# Shaping a minibinder for a Paenibacillus protein

The target was a protein from Paenibacillus baekrokdamisoli, annotated as containing a histidine kinase/HSP90-like ATPase domain; the sequence used may be just one domain of it. The site lay mostly on beta strands and their connecting loops, where a 93-residue minibinder met it with several strands and a helix. All structures and binding changes here were computed by a model, not measured.

Target sequence: MEVNKIKECITQRYPKWNVYIEPSGRSVWVSMNDGGINFFEVEVREEGVGITRRREVEEIDFSGHDEAFKDLEETFIYIDKNLIMK

Starting binder: FVVYFRGVKLTLEQIEELVRFVMKKALGKDVKSIAVTEFEDNVGYAYVISEDGDYYKFKLTLVDYKGHVWFNVNLEESPDDRSVRVRFLLPKQ

A model of the two together, with the target as the first chain:
């Protein structure tokens, strides 16, 4: 999926979130946060989407995924189920 | 050379140390050689040969995000097509 399409999908569903998108090799990396405690890292590839929740800002952040999904829509459903409303 | 970004300074030596750290901690590999490009804007690259002779290419990015300056080390090419990204929080100088 192209970077612009990914950006459109995220912006449409999460219009007030802070989003950073970085294409790199065969991956498109997405960092997204709601300005508060909801902070997710997403890796988009042709074969699927990986996501992890970040609870704190760490000095060194190694990539890794809590869950994997076939597409962005399933990923967004996961995000919505895991939002902390504080 | 030296990279300046948002009040942060990184030397070539510091960049090489961080790339060696990623090779060891994320990939379990010792480094035989590293070549780091000069940065254009906030992006550079590292070309790495491990001691066992494998080739690795990293994209290096300086990013201002969530009120912090980050150094992102993204693996773009490797012998087994692994997906690796490590981000380092950089203190202001």
């Amino acid at each position: 999926m192209e970077v612009n399409k990914i950006k459109e999908c995220i912006t449409q569903r999460y219009p007030k979130w802070n989003v950073y998108i970085e294409p790199s090799g065969r991956s498109v990396w997405v960092s997204m946060n709601d300005g508060g405690i909801n902070f997710f890292e997403v890796e988009v590839r042709e074969e699927g989407v990986g996501i992890t929740r970040r609870r704190e800002v760490e000095e060194i952040d190694f990539s890794g995924h809590d869950e994997a999904f076939k597409d962005l829509e399933e990923t967004f459903i996961y995000i919505d189920k895991n939002l902390i409303m504080k | 050379f030296v990279v300046y970004f948002r009040g942060v300074k990184l030397t070539l030596e510091q960049i090489e140390e961080l790339v060696r750290f990623v090779m060891k901690k994320a990939l379990g590999k010792d480094v035989k050689s590293i070549a780091v490009t000069e940065f254009e804007d906030n992006v550079g690259y590292a070309y790495v040969i491990s001691e066992d002779g494998d080739y690795y290419k990293f994209k290096l990015t300086l990013v201002d995000y969530k009120g912090h300056v980050w150094f992102n080390v993204n693996l773009e090419e490797s012998p087994d097509d692994r997906s690796v990204r490590v981000r380092f929080l950089l203190p202001k100088q």

Every mutation was in the binder and was made on the working design, meaning the best one so far.

## Along the binder's strands

The first design put leucine in place of Lys57, which had no steady contact with the target. Predicted binding worsened, and the model could not settle on a pose. The contacts offered no explanation.

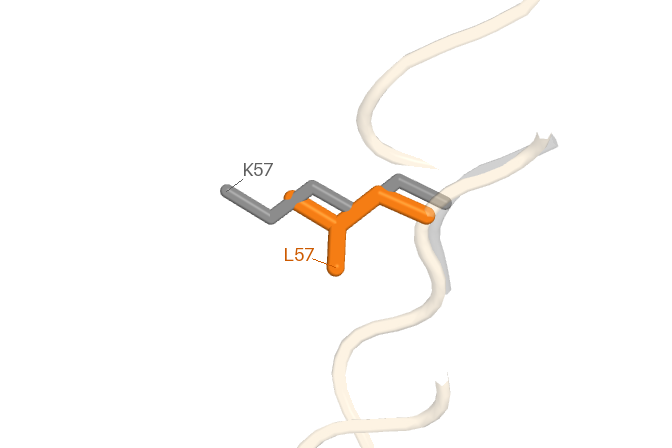
Leucine in place of Lys57, with no target residue near enough to draw; close-ups show old side chains in gray, new ones in orange and target residues in blue. Dashes in these pictures mark polar contacts in a single prediction; some don't hold up in repeat predictions, and the text doesn't count them.

Next came glutamine in place of Val84, which only grazed target Ser63. In the model, this variant far outperformed the starting binder and became the working design. Gln84 hydrogen-bonded to Ser63, and binder Ala26 now packed against target Phe62. A longer, polar side chain probably suited the serine's hydroxyl better than valine could.

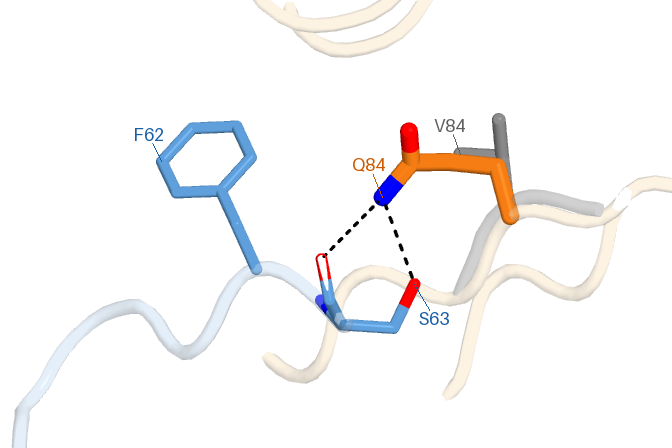
Glutamine in place of Val84, beside target Phe62 and Ser63.

Tyrosine was then tried in place of Trp70, which rested on target Val57. This was predicted to be a much weaker binder. Tyr70 hydrogen-bonded to the backbone of target Glu56, but binder Tyr65 lost backbone bonds to target Asn18 and Ser31, and binder Lys66 left target Phe39. In this setting, the smaller ring may have unsettled its neighbors.

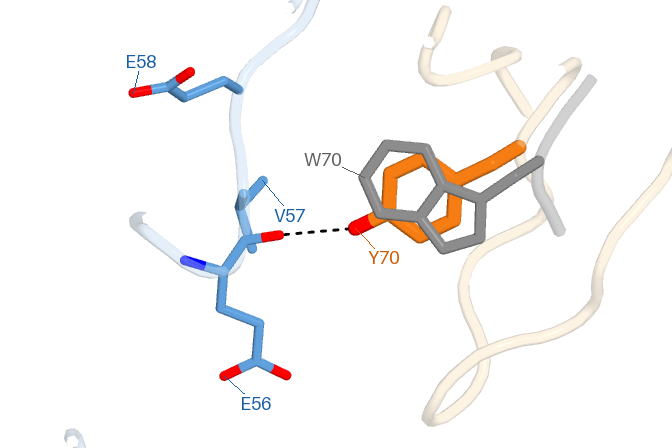
Tyrosine in place of Trp70, near target Glu56, Val57 and Glu58.

Another design paired tyrosine in place of Trp70 with phenylalanine in place of Val63, which packed on target Tyr20. Computed binding fell sharply, with no reliable pose. Phenylalanine had not rescued the tyrosine, and Gln84 remained the only mutation kept.

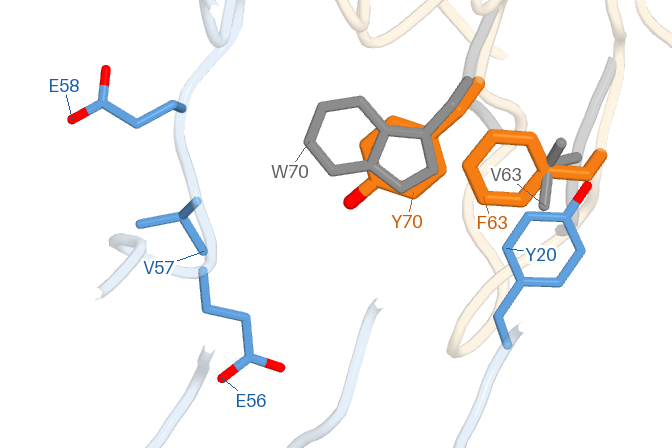
Tyrosine in place of Trp70 and phenylalanine in place of Val63, with target Tyr20 and Val57.

Alanine in place of Phe88 removed a ring that lay against target Ile60. The variant was predicted to fall far short of the working design. Ala88 hardly reached target Glu59 and Ile60, and contacts shifted around binder Tyr65 and Arg85. A methyl group was probably too small to cover the hydrophobic isoleucine.

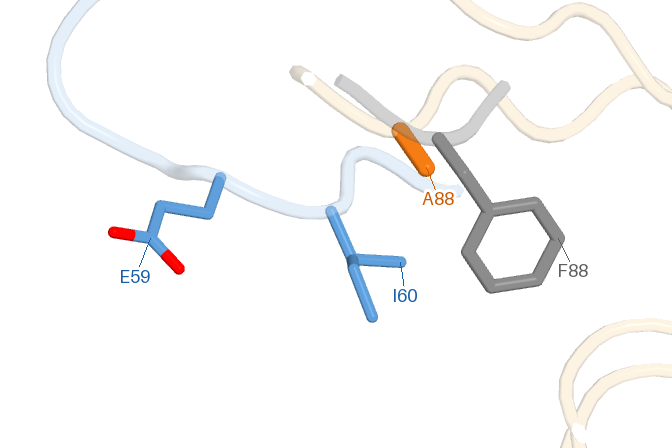
Alanine in place of Phe88, beside target Glu59 and Ile60.

## Polar contacts and their surroundings

One design combined alanine in place of Glu76, which hydrogen-bonded to target Ser24 and the Gly25 backbone, with glutamate in place of Gln84, the partner of target Ser63. It was a much weaker binder in the model and had no dependable pose. Either lost hydrogen bonds or added charge near an acidic surface could have been responsible.

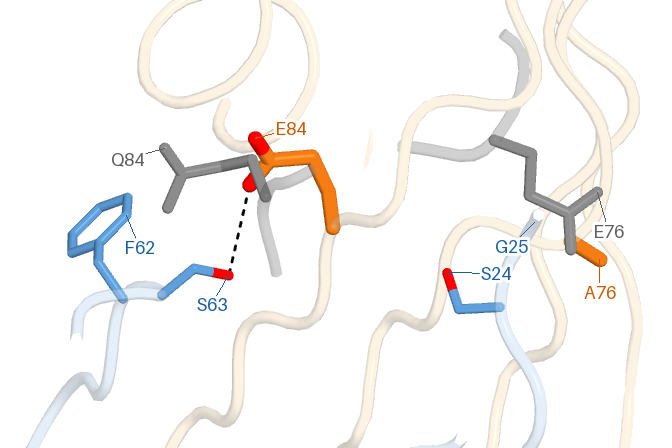
Alanine in place of Glu76 and glutamate in place of Gln84, with target Ser24, Gly25 and Ser63.

Tyrosine went in place of Lys59, which formed a salt bridge with target Glu22 and a hydrogen bond to the backbone of target Pro23. Predicted binding worsened greatly, and the pose became uncertain. A neutral ring presumably could not stand in for a flexible, positive side chain.

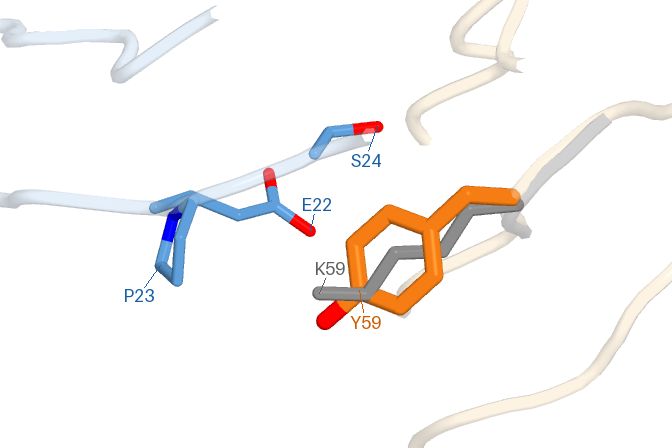
Tyrosine in place of Lys59, laid onto the earlier pose beside target Glu22 and Pro23.

Glutamine in place of Arg87 altered a busy position. The arginine bonded to target Ser31 and paired with target Glu41 and Asp61, but also sat near the like charge of target Arg54. Modelled binding roughly matched the working design, which stayed unchanged. Gln87 kept the backbone bond to Asp61 and hydrogen-bonded to Arg54, so relief from repulsion may have offset the lost salt bridges.

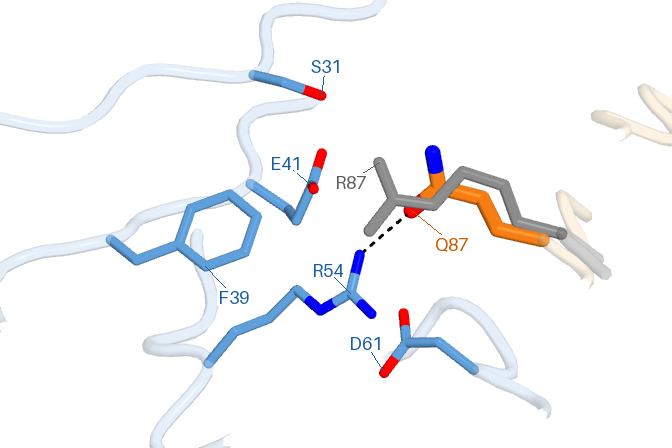
Glutamine in place of Arg87, among target Ser31, Glu41, Arg54 and Asp61.

The next design had isoleucine in place of Phe21, which packed on target Ile60 and Phe62, and aspartate in place of Asn74, which touched target Ser24. It came out as a far weaker predicted binder, without a trustworthy pose. Reduced hydrophobic cover or a negative charge near target Glu22 might explain this, but neither mutation was tested alone.

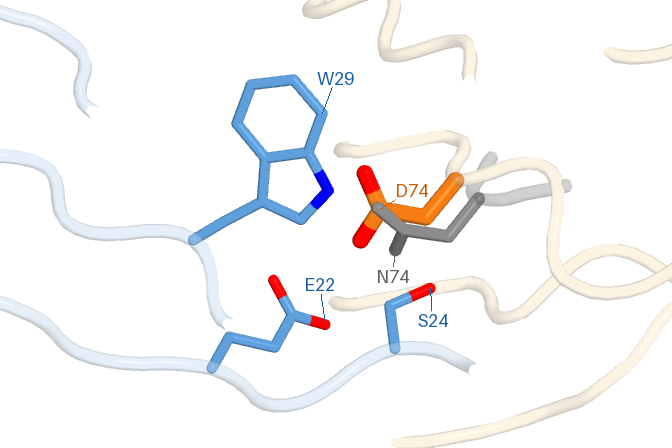
Aspartate in place of Asn74, near target Glu22, Ser24 and Trp29.

Lysine was placed at the edge of the action, in place of Val43, which made no lasting target contact. Computed binding dropped steeply. The lysine made none either, yet binder Thr61 stopped packing on target Glu22 and binder Tyr65 lost target Asn18. The effect was probably indirect, perhaps through the binder's own fold.

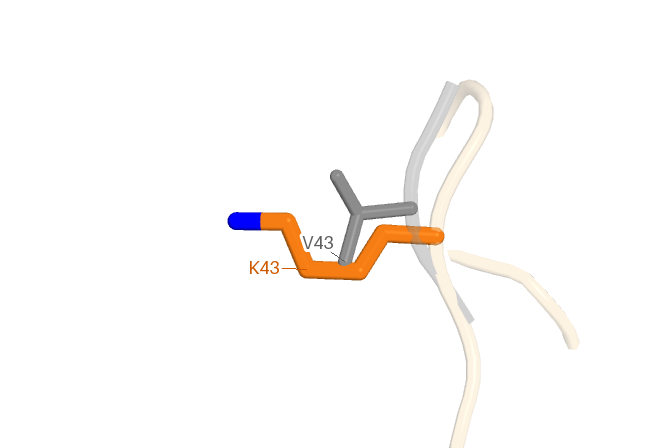
Lysine in place of Val43, with no target residue close enough to show.

## Around target Tyr20 and the Phe62 strand

Phenylalanine in place of Val63, against target Tyr20, returned alongside threonine in place of Lys66, which lay on target Asn33 and Phe39. The pair was predicted to outperform the working design, and both were carried forward. Phe63 still packed on Tyr20, while Thr66 touched target Asn18 and Asn33. Binder Tyr65 gave up some hydrogen bonds but gained packing on target Val19, and binder Arg85 paired with target Asp61. Ring-on-ring contact and a compact loop residue may both have helped.

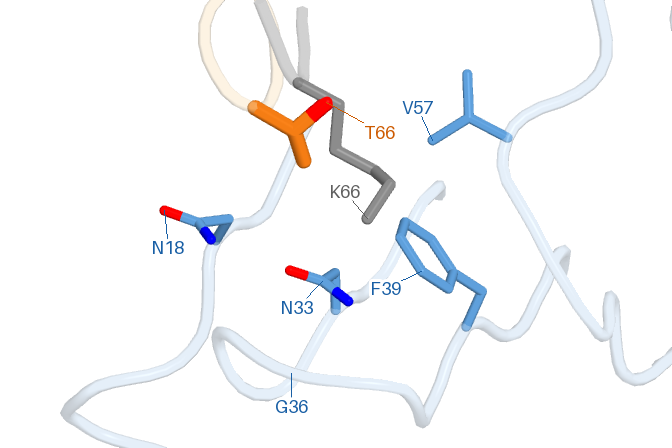
Threonine in place of Lys66, near target Asn18, Asn33 and Phe39.

Isoleucine in place of Asn72, a hydrogen-bond partner of target Glu22, was combined with aspartate in place of Arg85, which packed on target Trp29, paired with target Glu41 and Asp61, and bonded to target Ser63. The model made this a much weaker binder and could not place it confidently. Reversing a charge beside acidic residues was a plausible cause, though the lost asparagine could also have mattered.

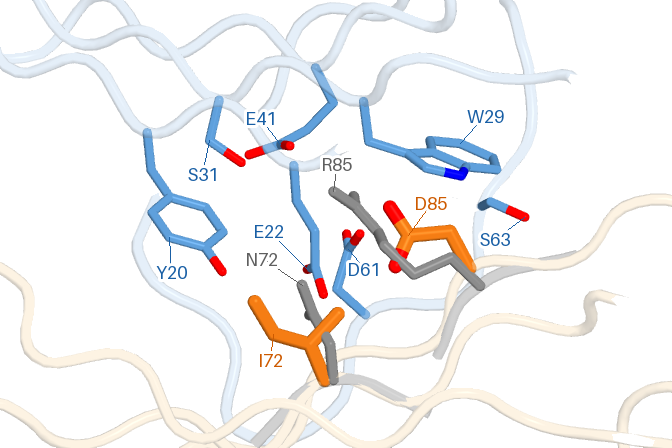
Isoleucine in place of Asn72 and aspartate in place of Arg85, laid onto the earlier pose with target Glu22, Trp29, Glu41 and Asp61.

Then came tyrosine in place of Phe63, on target Tyr20, with leucine in place of Val86, on target Phe62. Predicted binding worsened markedly. Both kept their partners and Leu86 also reached target Ile60, but binder Tyr65, Thr66 and Trp70 lost contacts with target Met32, Asn33 and Val57, respectively. Added bulk at either position may have shifted the fit.

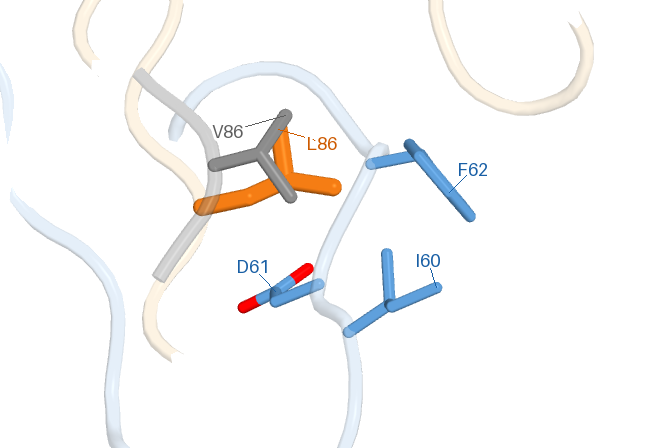
Leucine in place of Val86, beside target Ile60, Asp61 and Phe62.

Binder Tyr65 lay across target Asn18, Val19, Tyr20 and Ser31, bonding to the backbone of target Met32 and Asn33. Phenylalanine went in its place, together with proline in place of Glu76, the partner of target Ser24 and Gly25. The variant badly underperformed the working design in the model, with no clear pose. Both mutations removed hydrogen-bonding groups, and proline can distort a strand, so the cause stayed ambiguous.

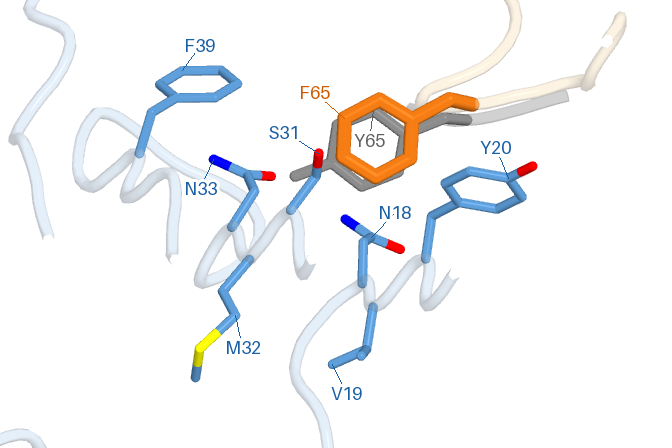
Phenylalanine in place of Tyr65, laid onto the earlier pose near target Asn18, Tyr20, Met32 and Asn33.

## The Val57 loop and the hydrophobic contacts

Tyrosine in place of Trp70, which packed on target Val57, was tried again, now with Phe63 and Thr66 present. This time it was the stronger predicted binder and became the working design. Tyr70 only brushed Val57, and binder Arg85 moved near the like charge of target Arg54, so the contacts did not explain the gain. Context apparently mattered: this sequence differed from the earlier, poorly ranked Phe63 and Tyr70 variant only in having Thr66.

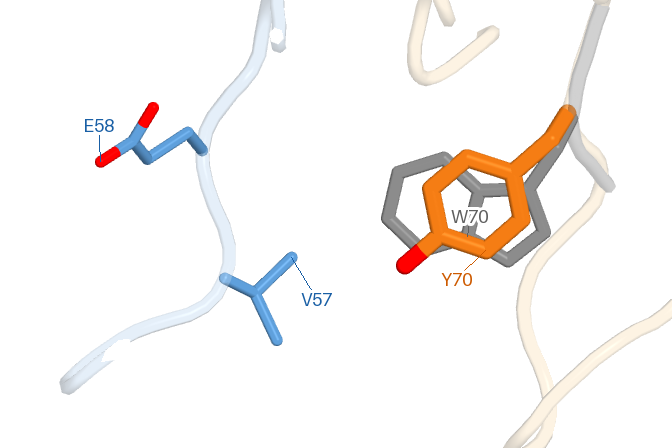
Tyrosine in place of Trp70, beside target Val57 and Glu58.

Tyrosine was also tried in place of Leu89, which packed on target Glu59 and shared a backbone hydrogen bond with it. Modelled binding declined. Tyr89 kept both interactions, but binder Thr66 lost target Asn33 as other contacts rearranged. The larger ring may have nudged the binder without adding a partner of its own.

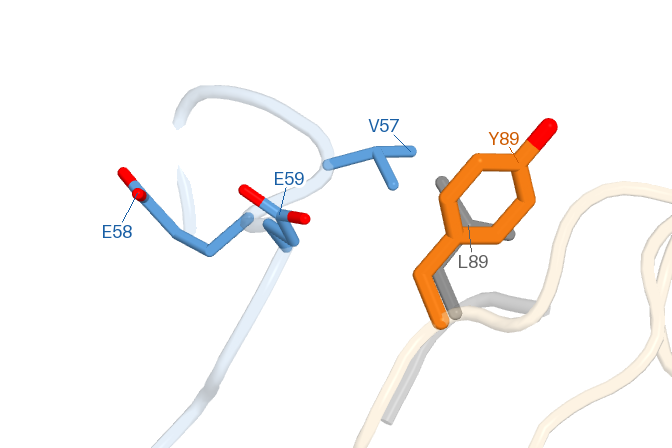
Tyrosine in place of Leu89, near target Val57, Glu58 and Glu59.

Isoleucine in place of Phe63 changed the residue facing target Tyr20. It was predicted to trail the working design. Ile63 still packed there, and some contacts appeared elsewhere, but a branched side chain probably matched the flat tyrosine less well than a plain ring.

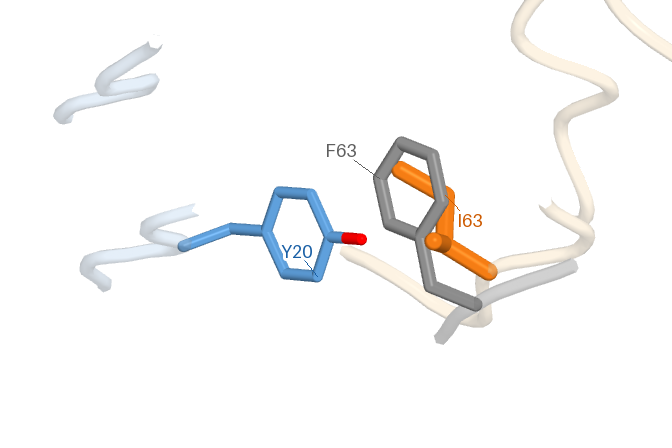
Isoleucine in place of Phe63, against target Tyr20.

Methionine went in place of Tyr65, which spanned target Asn18 to Tyr20 and Ser31 to Asn33. This was a far weaker binder by prediction. Met65 retained packing on Asn18, Val19 and Ser31, but lost Tyr20 and the backbone bonds to Met32 and Asn33. The pocket seemed to favor a ring tipped with a hydroxyl.

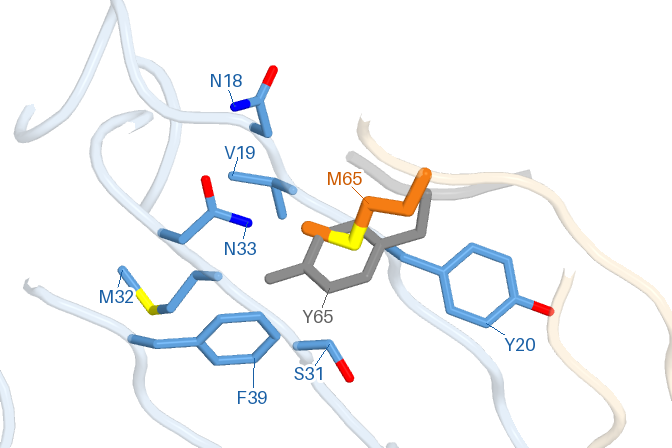
Methionine in place of Tyr65, among target Asn18, Val19, Tyr20, Ser31, Met32 and Asn33.

Asparagine in place of Val86 brought a polar group to the residue packing on target Phe62. Computed binding worsened substantially. Asn86 made only glancing contact with target Asp61 and Phe62, and binder Gln84 lost its bond to target Ser63. An amide was likely a poor match for this hydrophobic patch.

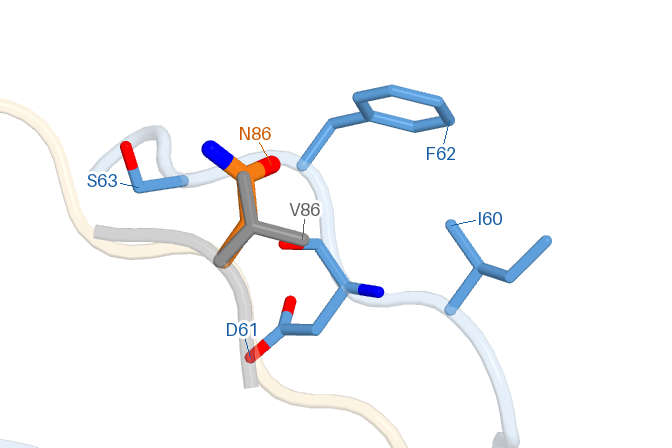
Asparagine in place of Val86, near target Asp61, Phe62 and Ser63.

## What the target wants

The best design carried Phe63, Thr66, Tyr70 and Gln84. Its predicted binding was far better than the starting binder's, and its modelled interface was confident.

Final binder: FVVYFRGVKLTLEQIEELVRFVMKKALGKDVKSIAVTEFEDNVGYAYVISEDGDYYKFKLTLFDYTGHVYFNVNLEESPDDRSQRVRFLLPKQ

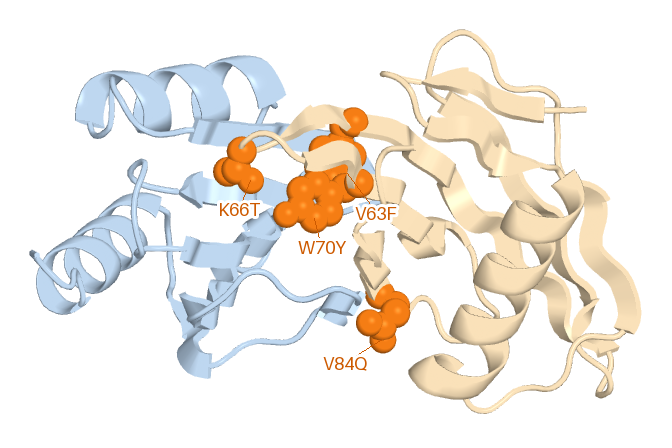
The final complex, with the target in pale blue, the binder in pale orange and the mutated side chains as orange spheres.

The predictions favored a binder strand hydrogen-bonded backbone to backbone with target Glu59, Asp61 and Ser63, with hydrophobic cover from binder Phe88 on target Ile60 and binder Val86 on target Phe62. Binder Gln84 supplied a polar partner for Ser63. Around target Tyr20, they favored binder Phe63 and Tyr65, with a small threonine at 66. Tyrosine at binder position 70 was preferred only once Phe63 and Thr66 were both present.

Positive charge at binder Lys59 suited target Glu22, whereas binder position 87 tolerated a neutral amide. Binder Phe21, Asn72, Asn74, Glu76 and Arg85 looked worth keeping, though each was changed only as part of a pair. The predictions argued against shrinking Phe88, making Val86 polar, enlarging Leu89, removing the rings at 63 or 65, and assuming that residues without target contacts, such as binder Val43 and Lys57, were free to change.